# Substitutions in a nanobody designed against UPF0212 protein FQU85_11945

A proline, preceded by a glycine at the end of a short strand, marks the site studied here on UPF0212 protein FQU85_11945 from Halobacteria. The site also includes a helix and several loops. Nothing was measured in the laboratory: all structures were predicted, and each effect was judged from the modelled interface.

Target sequence, possibly a single domain: MDRRVVLEAAVPVYDVDTADEAVRIAIAKTGDSLNPDLNYVDIGPATRECPNCGEPENAAFVAADEGLVALELELTVYNVERDEHAARIARSELGRHLADVPLAVLDVADA

Starting nanobody (VHH): QVQLQESGGGLVQAGGSLRLSCAASGTISSFWSMGWYRQAPGKEREFVATIFRNGYTLYADSVKGRFTISRDNAKNTVYLQMNSLKPEDTAVYYCAVGTRTFSRYDYWGQGTQVTVSS

Backbone model:
Amino acid sequence: MDRRVVLEAAVPVYDVDTADEAVRIAIAKTGDSLNPDLNYVDIGPATRECPNCGEPENAAFVAADEGLVALELELTVYNVERDEHAARIARSELGRHLADVPLAVLDVADA
Amino acid sequence: QVQLQESGGGLVQAGGSLRLSCAASGTISSFWSMGWYRQAPGKEREFVATIFRNGYTLYADSVKGRFTISRDNAKNTVYLQMNSLKPEDTAVYYCAVGTRTFSRYDYWGQGTQVTVSS
């Protein structure tokens, strides 16, 4: 069975002035790190809601020309029987290409 | 193969509004990102706005608060609502769409002229 896995990556960026700039740079940097081996991974800004007010949170925090950007990475893992196995494979493959970037599995679903 | 059809450009007085549209047609019906860039005479093409499939939006600082990007996935169309227009917004506006990573736009439109008179 094929599984769709969604992960969050915490990507640092430097020499940025704004949250939007930080997100653009983080996506480009992550894409460069994954290409060409993992060119099938979808990369985008993470969406979150503030738990207290329900309003959307920014994907990036920027201070002193540095930023930390939450990205969602989405890929399909083929021919796995268990969600745990799909998540482990996805984290391992992404981790090999994204050195020193914290990764967390957010969701595993049927593809 | 994707074809992009831009519309909505024109001449407008400073402080006015325009709405740009870009419809994508062809063999690809799903795009990860859709966005707008612009190029004024004698300047490099610059980023204006992008919207992702999950609804997240990005704006250049120069337009944030004045421009609003939106998309209609059923019509494969991206829109740019431009309010409080300034003469420095005068440029050719290009639609761009990507199927995968944000850093790689696979298809670009031919551009639509926006002119803001003082």
């Amino acid at each position: 069975m094929d599984r769709r896995v969604v992960l969050e990556a915490a990507v640092p960026v430097y020499d940025v002035d704004t949250a939007d700039e930080a997100v653009r740079i983080a996506i480009a940097k992550t894409g460069d790190s994954l290409n060409p081996d993992l060119n099938y991974v979808d990369i985008g800004p993470a969406t979150r809601e503030c738990p207290n007010c329900g309003e959307p949170e920014n994907a990036a925090f920027v201070a002193a020309d540095e930023g930390l950007v939450a990205l969602e990475l989405e890929l399909t893992v083929y021919n796995v029987e268990r969600d745990e196995h799909a998540a482990r494979i996805a984290r391992s493959e992404l981790g090999r290409h994204l050195a020193d970037v914290p990764l967390a599995v957010l969701d595993v679903a049927d593809a | 193969q994707v074809q992009l059809q831009e519309s909505g450009g024109g001449l407008v007085q400073a402080g006015g509004s325009l709405r740009l549209s870009c419809a994508a047609s062809g063999t690809i019906s799903s795009f990860w990102s859709m966005g707008w860039y612009r190029q004024a005479p004698g300047k490099e093409r610059e980023f204006v706005a992008t919207i992702f499939r999950n609804g997240y939006t990005l704006y250049a600082d120069s337009v944030k608060g004045r421009f609003t990007i939106s998309r209609d996935n059923a019509k494969n169309t991206v829109y740019l609502q431009m309010n409080s227009l300034k003469p420095e917004d005068t440029a050719v506006y290009y639609c761009a769409v990507g199927t995968r990573t944000f850093s790689r736009y696979d298809y670009w439109g031919q551009g639509t002229q926006v002119t803001v008179s003082s």

Numbering is sequential along each chain. All substitutions were made in the binder, and each design was compared with its parent, the best design up to that point.

In the starting model, CDR1 Trp32 lay along target Asp42, Ile43 and Gly44. In CDR2, Phe52, Asn54 and Tyr56 gathered around target Pro45, while Leu58 rested on the target helix at Asp20, Val23 and Arg24.

## 1. T101G/S103Y

With T101G/S103Y in CDR3, predicted binding was far stronger. Ser103 had only grazed target Ile27 and Ala28, whereas tyrosine packed against Ala28 and Gly31 and hydrogen-bonded to Asp32. Such small helix residues leave room for a flat ring. Gly101 gave up threonine's packing on target Ile43 for a backbone hydrogen bond to Asp42, and binder Arg100 lost its salt bridge to that aspartate. Either substitution may have driven the gain, and this design became the parent.

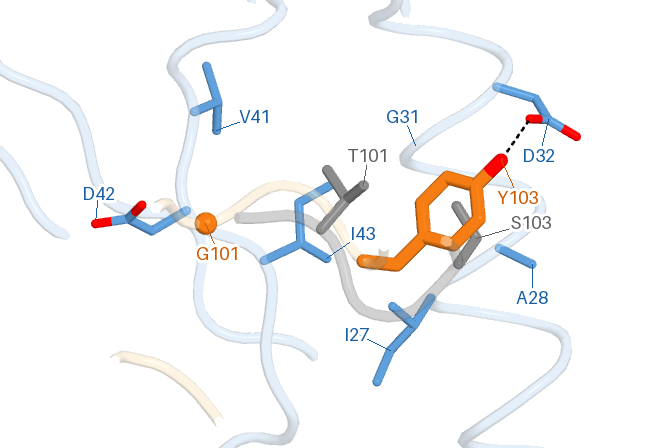
S103Y and T101G near target Ala28, Gly31, Asp32 and Asp42, with old side chains gray, new ones orange and target residues blue. Only one of the repeated predictions is pictured each time, with dashes for its possible hydrogen bonds; only those that persist from model to model count as bonds in the text.

## 2. G101S/Y103A

G101S/Y103A scored far below the parent. Ala103 made no lasting contact, and Ser101 lost the backbone bond to target Asp42, only brushing Asn39. The salt bridge from binder Arg100 returned but evidently did not compensate.

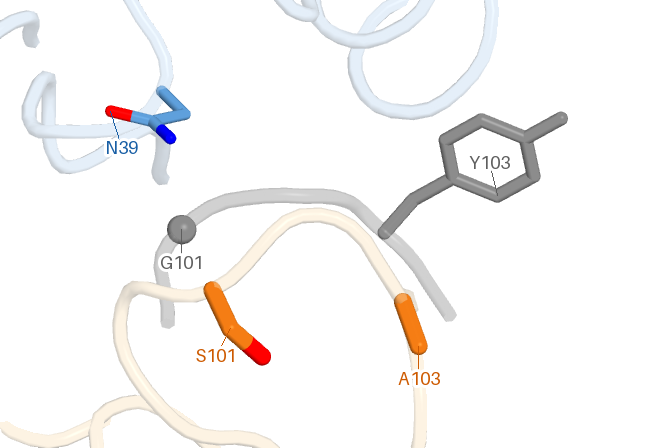
Y103A and G101S with target Asn39, the old binder superposed on the new pose.

## 3. F52W/Y103G

The F52W/Y103G design ranked much lower, and the model could not place it reliably. Phe52 had covered target Ile27, Gly44 and Pro45. Tryptophan preserves an aromatic face there, whereas Gly103 has no side chain to offer the helix, making it the likelier cause.

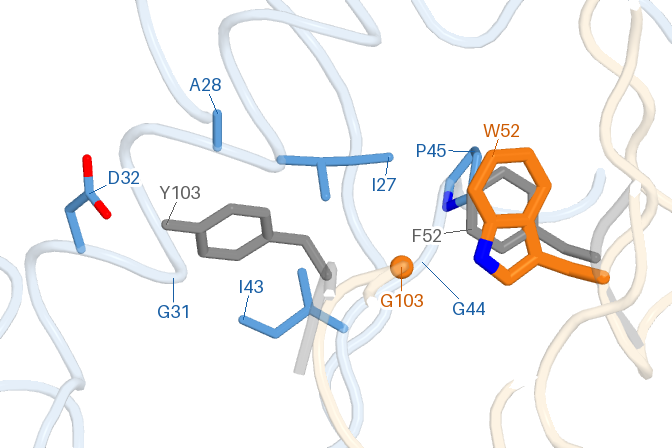
F52W and Y103G with target Ile27, Ala28, Gly31, Asp32 and Ile43 to Pro45.

## 4. F52W/L58V/R100N

Predicted binding was improved by F52W/L58V/R100N, and the design became the parent. Trp52 covered the same target residues as phenylalanine, perhaps filling this nonpolar patch more fully. Val58 kept leucine's contacts with target Asp20 and Val23 and added Arg24. Position 100 stayed peripheral, its light contacts shifting from target Asn39 and Asp42 to Val41 and Asp42. No single substitution could be credited, but tryptophan's acceptance here further implicated Y103G in design 3.

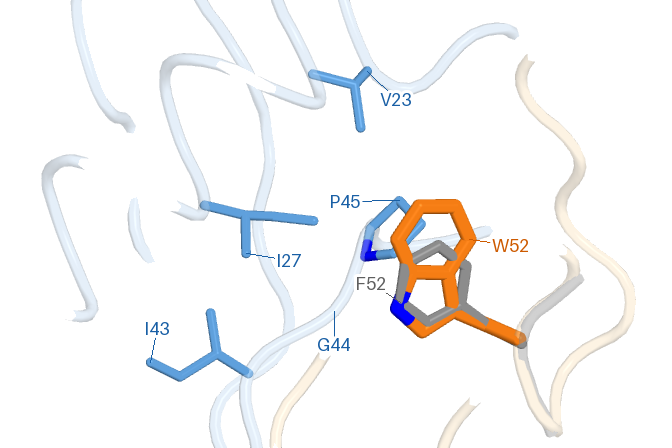
F52W among target Val23, Ile27, Ile43, Gly44 and Pro45.

## 5. T57I/Y103Q

T57I/Y103Q was a poorer predicted binder. Like threonine, Ile57 in CDR2 scarcely reached target Asp20. Gln103 only skimmed target Ala28, where tyrosine had covered both Ala28 and Gly31, suggesting that a flexible amide replaced the ring poorly.

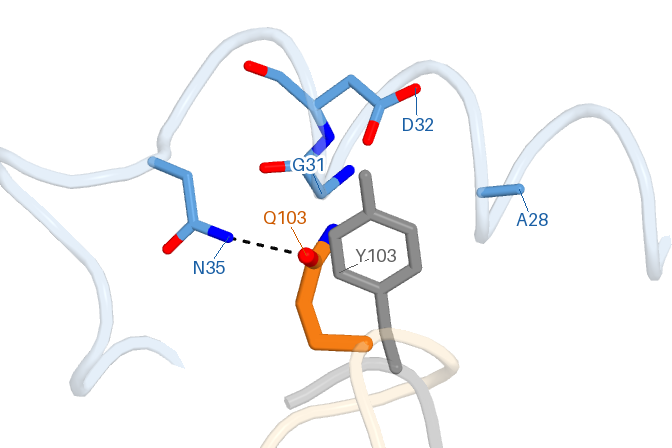
Y103Q beside target Ala28, Gly31, Asp32 and Asn35.

## 6. Y59F/G101Y

After Y59F/G101Y, predicted binding was weaker. Phe59 in CDR2 kept the backbone hydrogen bond to target Asp20. Gly101 had lain lightly against target Ile43, whereas tyrosine packed on Ile27, Gly31, Asn35 and Ile43 and hydrogen-bonded to Asn35. Neighbouring CDR3 residues also gained contacts, so the contacts did not explain the decline.

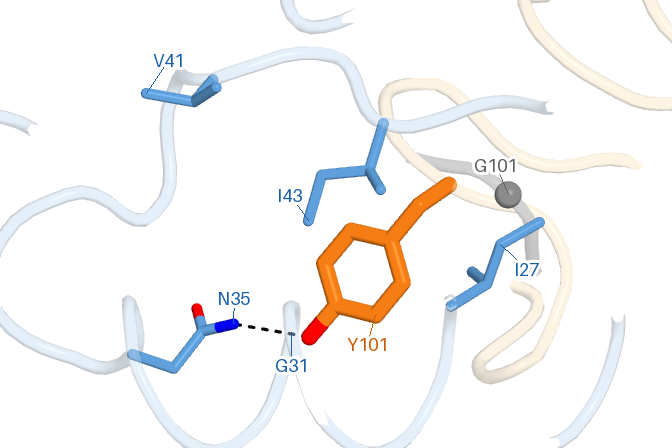
G101Y with target Ile27, Gly31, Asn35, Val41 and Ile43.

## 7. W52F/Y56L

W52F/Y56L ranked well below the parent. Tyr56 had packed on target Val23, Pro45, Asn58 and Ala59 and hydrogen-bonded to the Ala59 backbone. Leucine, which has no hydroxyl, lost that bond and shifted toward target Thr47, Pro56 and Glu57. Phe52 lacked tryptophan's contact with target Gly44, but had served in design 1, so Leu56 was the more probable liability.

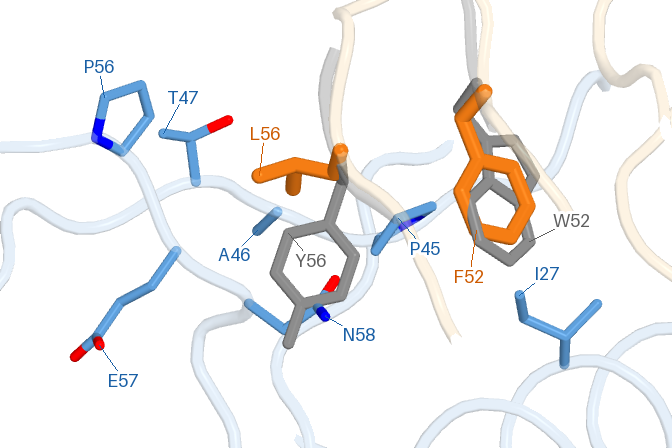
Y56L and W52F with target Ile27, Pro45 to Thr47 and Pro56 to Asn58.

## 8. Y56N/T57Y/T99D

Y56N/T57Y/T99D sharply reduced predicted binding and left the pose uncertain. Asparagine removed the ring that had met target Pro45, while Tyr57 added bulk at a marginal position near target Asp20. CDR3 Thr99 had been just within reach of target Asp42, which might repel an aspartate.

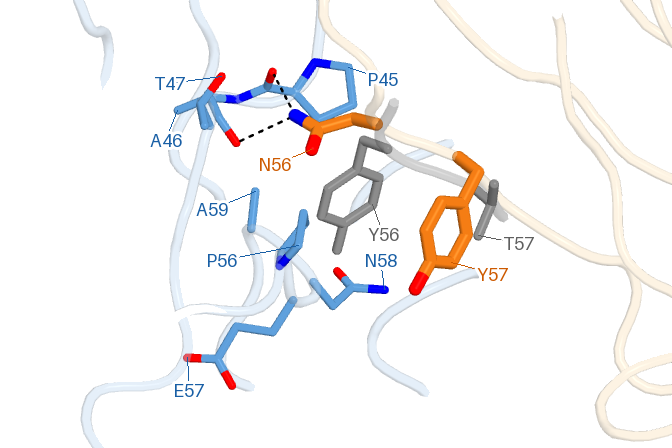
Y56N and T57Y near target Pro45 to Thr47 and Pro56 to Ala59.

## 9. Y59W/Y103R/R104G

The Y59W/Y103R/R104G design scored far below the parent, with no dependable placement. Tyr59 had bonded to target Asp20 through its backbone, which tryptophan could in principle do too. The likelier costs were in CDR3: the Tyr103 ring was gone, as was Arg104, which had packed on target Asn39 and hydrogen-bonded to its backbone.

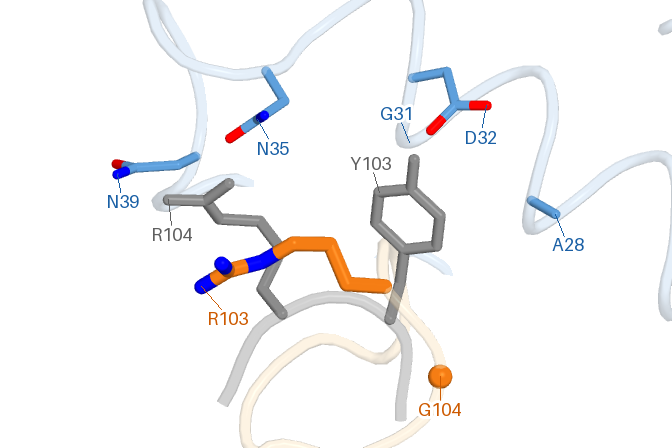
Y103R and R104G with target Ala28, Gly31, Asp32, Asn35 and Asn39.

## 10. Y56E/T99N/Y103E

Predicted binding was much weaker for Y56E/T99N/Y103E, and no trustworthy complex emerged. Position 99 had contributed little. The glutamates, however, replaced the rings on target Pro45 and on Ala28 and Gly31, probably sacrificing packing while adding negative charge to an already acidic site.

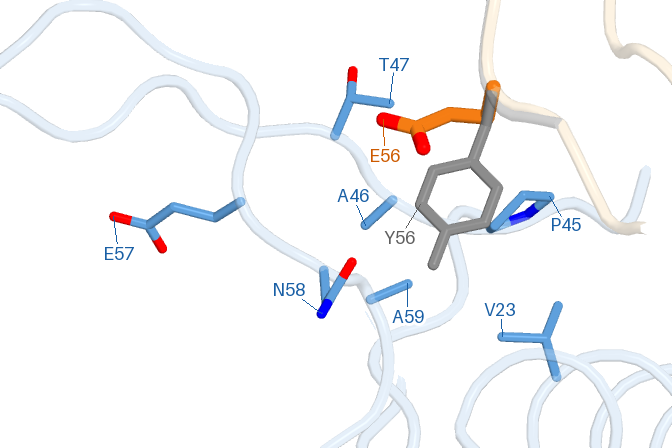
Y56E near target Val23, Pro45 and Glu57 to Ala59, the variant superposed on the earlier pose.

## 11. W32R/N54D

W32R/N54D ranked far lower and could not be positioned with confidence. Trp32 had packed on target Asp42, Ile43, Gly44 and Glu74 and hydrogen-bonded to the Ile43 backbone. Arginine complements those acids in charge but lacks the broad ring. Asn54 had contacted target Thr47 and bonded to the Pro45 backbone carbonyl, to which an aspartate side chain cannot normally donate.

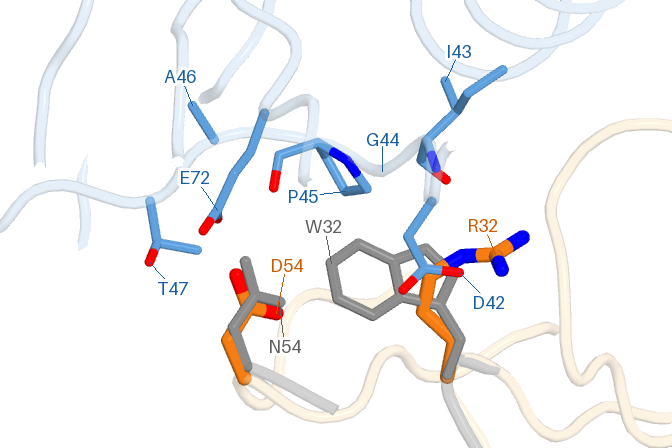
W32R and N54D with target Asp42 to Thr47 and Glu72, the variant overlaid on the earlier pose.

## 12. N54T/Y103L/R104H

N54T/Y103L/R104H was a much poorer predicted binder, and its orientation was unresolved. The shorter Thr54 and His104 may have failed to reach the backbones of target Pro45 and Asn39, respectively, while Leu103 offered the helix no flat ring.

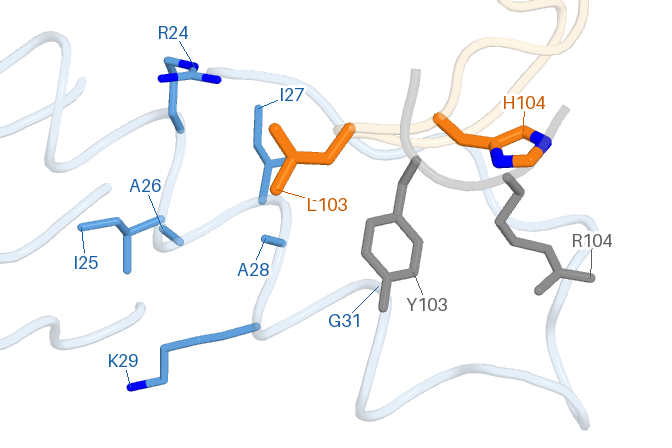
Y103L and R104H with the target stretch from Arg24 to Gly31, the variant superposed on the earlier pose.

## 13. V58I/N100R/Y103L

With V58I/N100R/Y103L, predicted binding was reduced. Ile58 reproduced valine's contacts with target Asp20, Val23 and Arg24, and Arg100 packed on target Tyr40 in place of asparagine's light contacts. Leu103 left target Ala28 and Gly31 for Arg24, so losing the tyrosine was again a plausible cause.

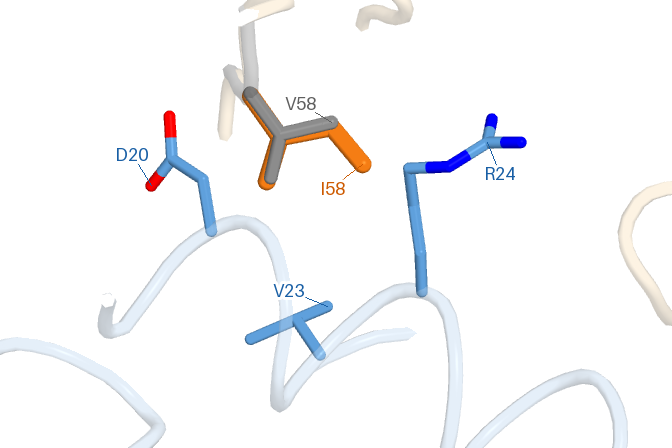
V58I against target Asp20, Val23 and Arg24.

## 14. W32R/Y56L

W32R/Y56L scored far below the parent and yielded no credible pose. It removed two aromatic side chains that had both packed on the target and hydrogen-bonded to its backbone, at Ile43 and Ala59. Each substitution had appeared in an earlier low-ranking design, but never alone.

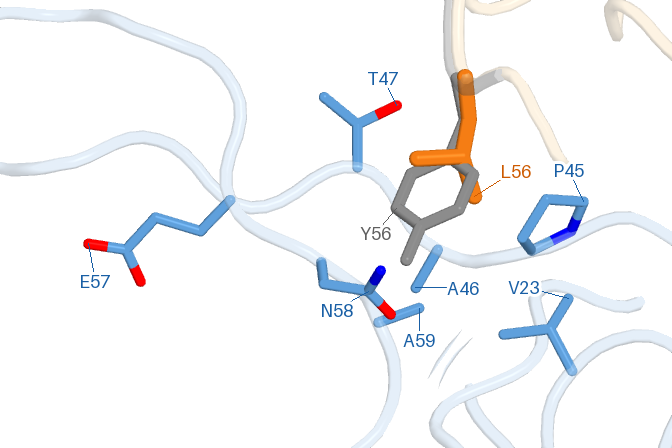
Y56L with target Val23, Pro45 to Thr47 and Glu57 to Ala59.

## 15. W52R/R53K/Y105L

For W52R/R53K/Y105L, predicted binding was greatly reduced and the docking was doubtful. Arg52 put a charge where tryptophan had covered nonpolar target Ile27, Gly44 and Pro45, probably the main cost. Lys53 retained the charge of an arginine that had paired with target Glu74 while lying near target Arg4. CDR3 Tyr105 had made no persistent contact.

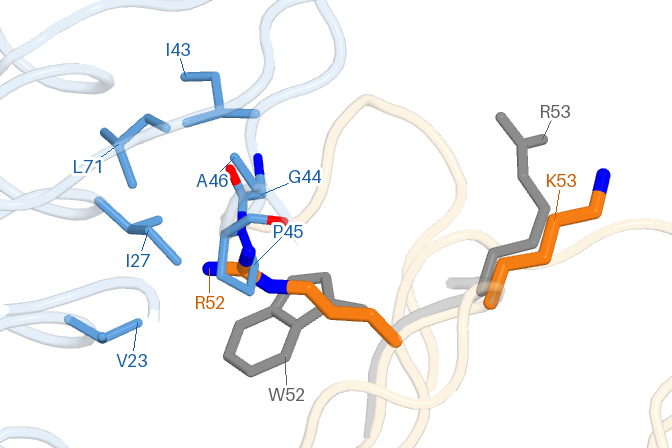
W52R and R53K with target Val23, Ile27, Ile43 to Ala46 and Leu71, the variant overlaid on the earlier pose.

## 16. F102K/Y105P

F102K/Y105P ranked higher than the parent and was kept. Neither CDR3 position contacted the target consistently before or after, although binder Asn100 now packed on target Asp42. Proline may have stiffened the loop, or lysine suited the acidic target, but the contacts did not establish a cause.

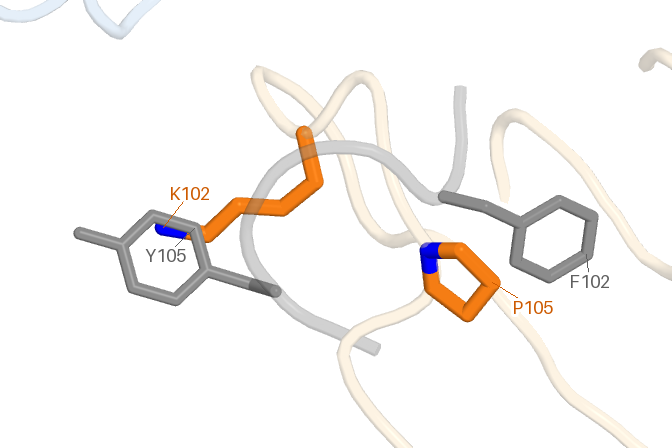
F102K and Y105P, the old binder superposed on the new pose, with no target residue near enough to draw.

## The final design and the requirements of the site

Design 16 was the best overall. It carried F52W/L58V/R100N/T101G/F102K/S103Y/Y105P, ranked far above the starting nanobody and had a confidently predicted interface.

Final sequence: QVQLQESGGGLVQAGGSLRLSCAASGTISSFWSMGWYRQAPGKEREFVATIWRNGYTVYADSVKGRFTISRDNAKNTVYLQMNSLKPEDTAVYYCAVGTNGKYRPDYWGQGTQVTVSS

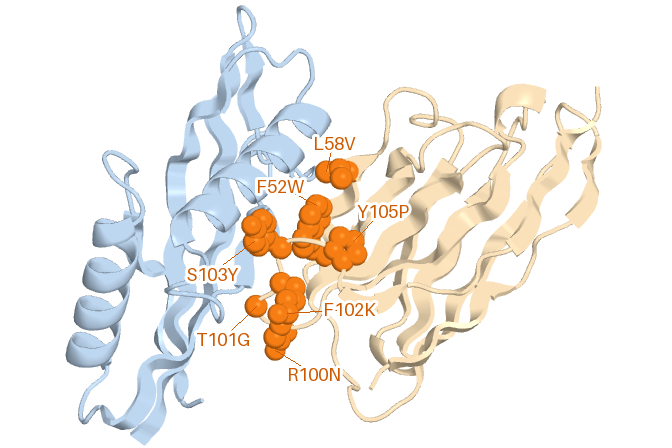
The final complex, with the target pale blue, the binder pale orange and side chains that differ from the start as orange spheres.

The predictions favored aromatic side chains at four binder positions. Trp32 lay along the target strand, Trp52 covered target Ile27 and Pro45, and Tyr56 spanned target Pro45 to Ala59. Tyr103 lay over target Ala28 and Gly31 and hydrogen-bonded to Asp32.

Polar contacts surrounded these rings. Binder Trp32, Asn54 and Tyr56 bonded to the target backbone, while the backbones of binder Tyr59 and Gly101 bonded to target Asp20 and Asp42. Binder Lys64 and Arg104 formed salt bridges with target Asp20 and Asp32. The compact, nonpolar Val58 and framework Phe47 packed against the target helix.

Every design that replaced one of the four rings with a nonaromatic residue ranked lower, as did those that replaced Asn54 or Arg104, enlarged Gly101 or introduced acidic residues. Because substitutions always came in groups, these preferences are inferences. Within that limit, the predictions favored keeping the rings and their hydrogen bonds, leaving position 101 small, and placing positive charge beside the target's aspartates without giving up an aromatic contact for it.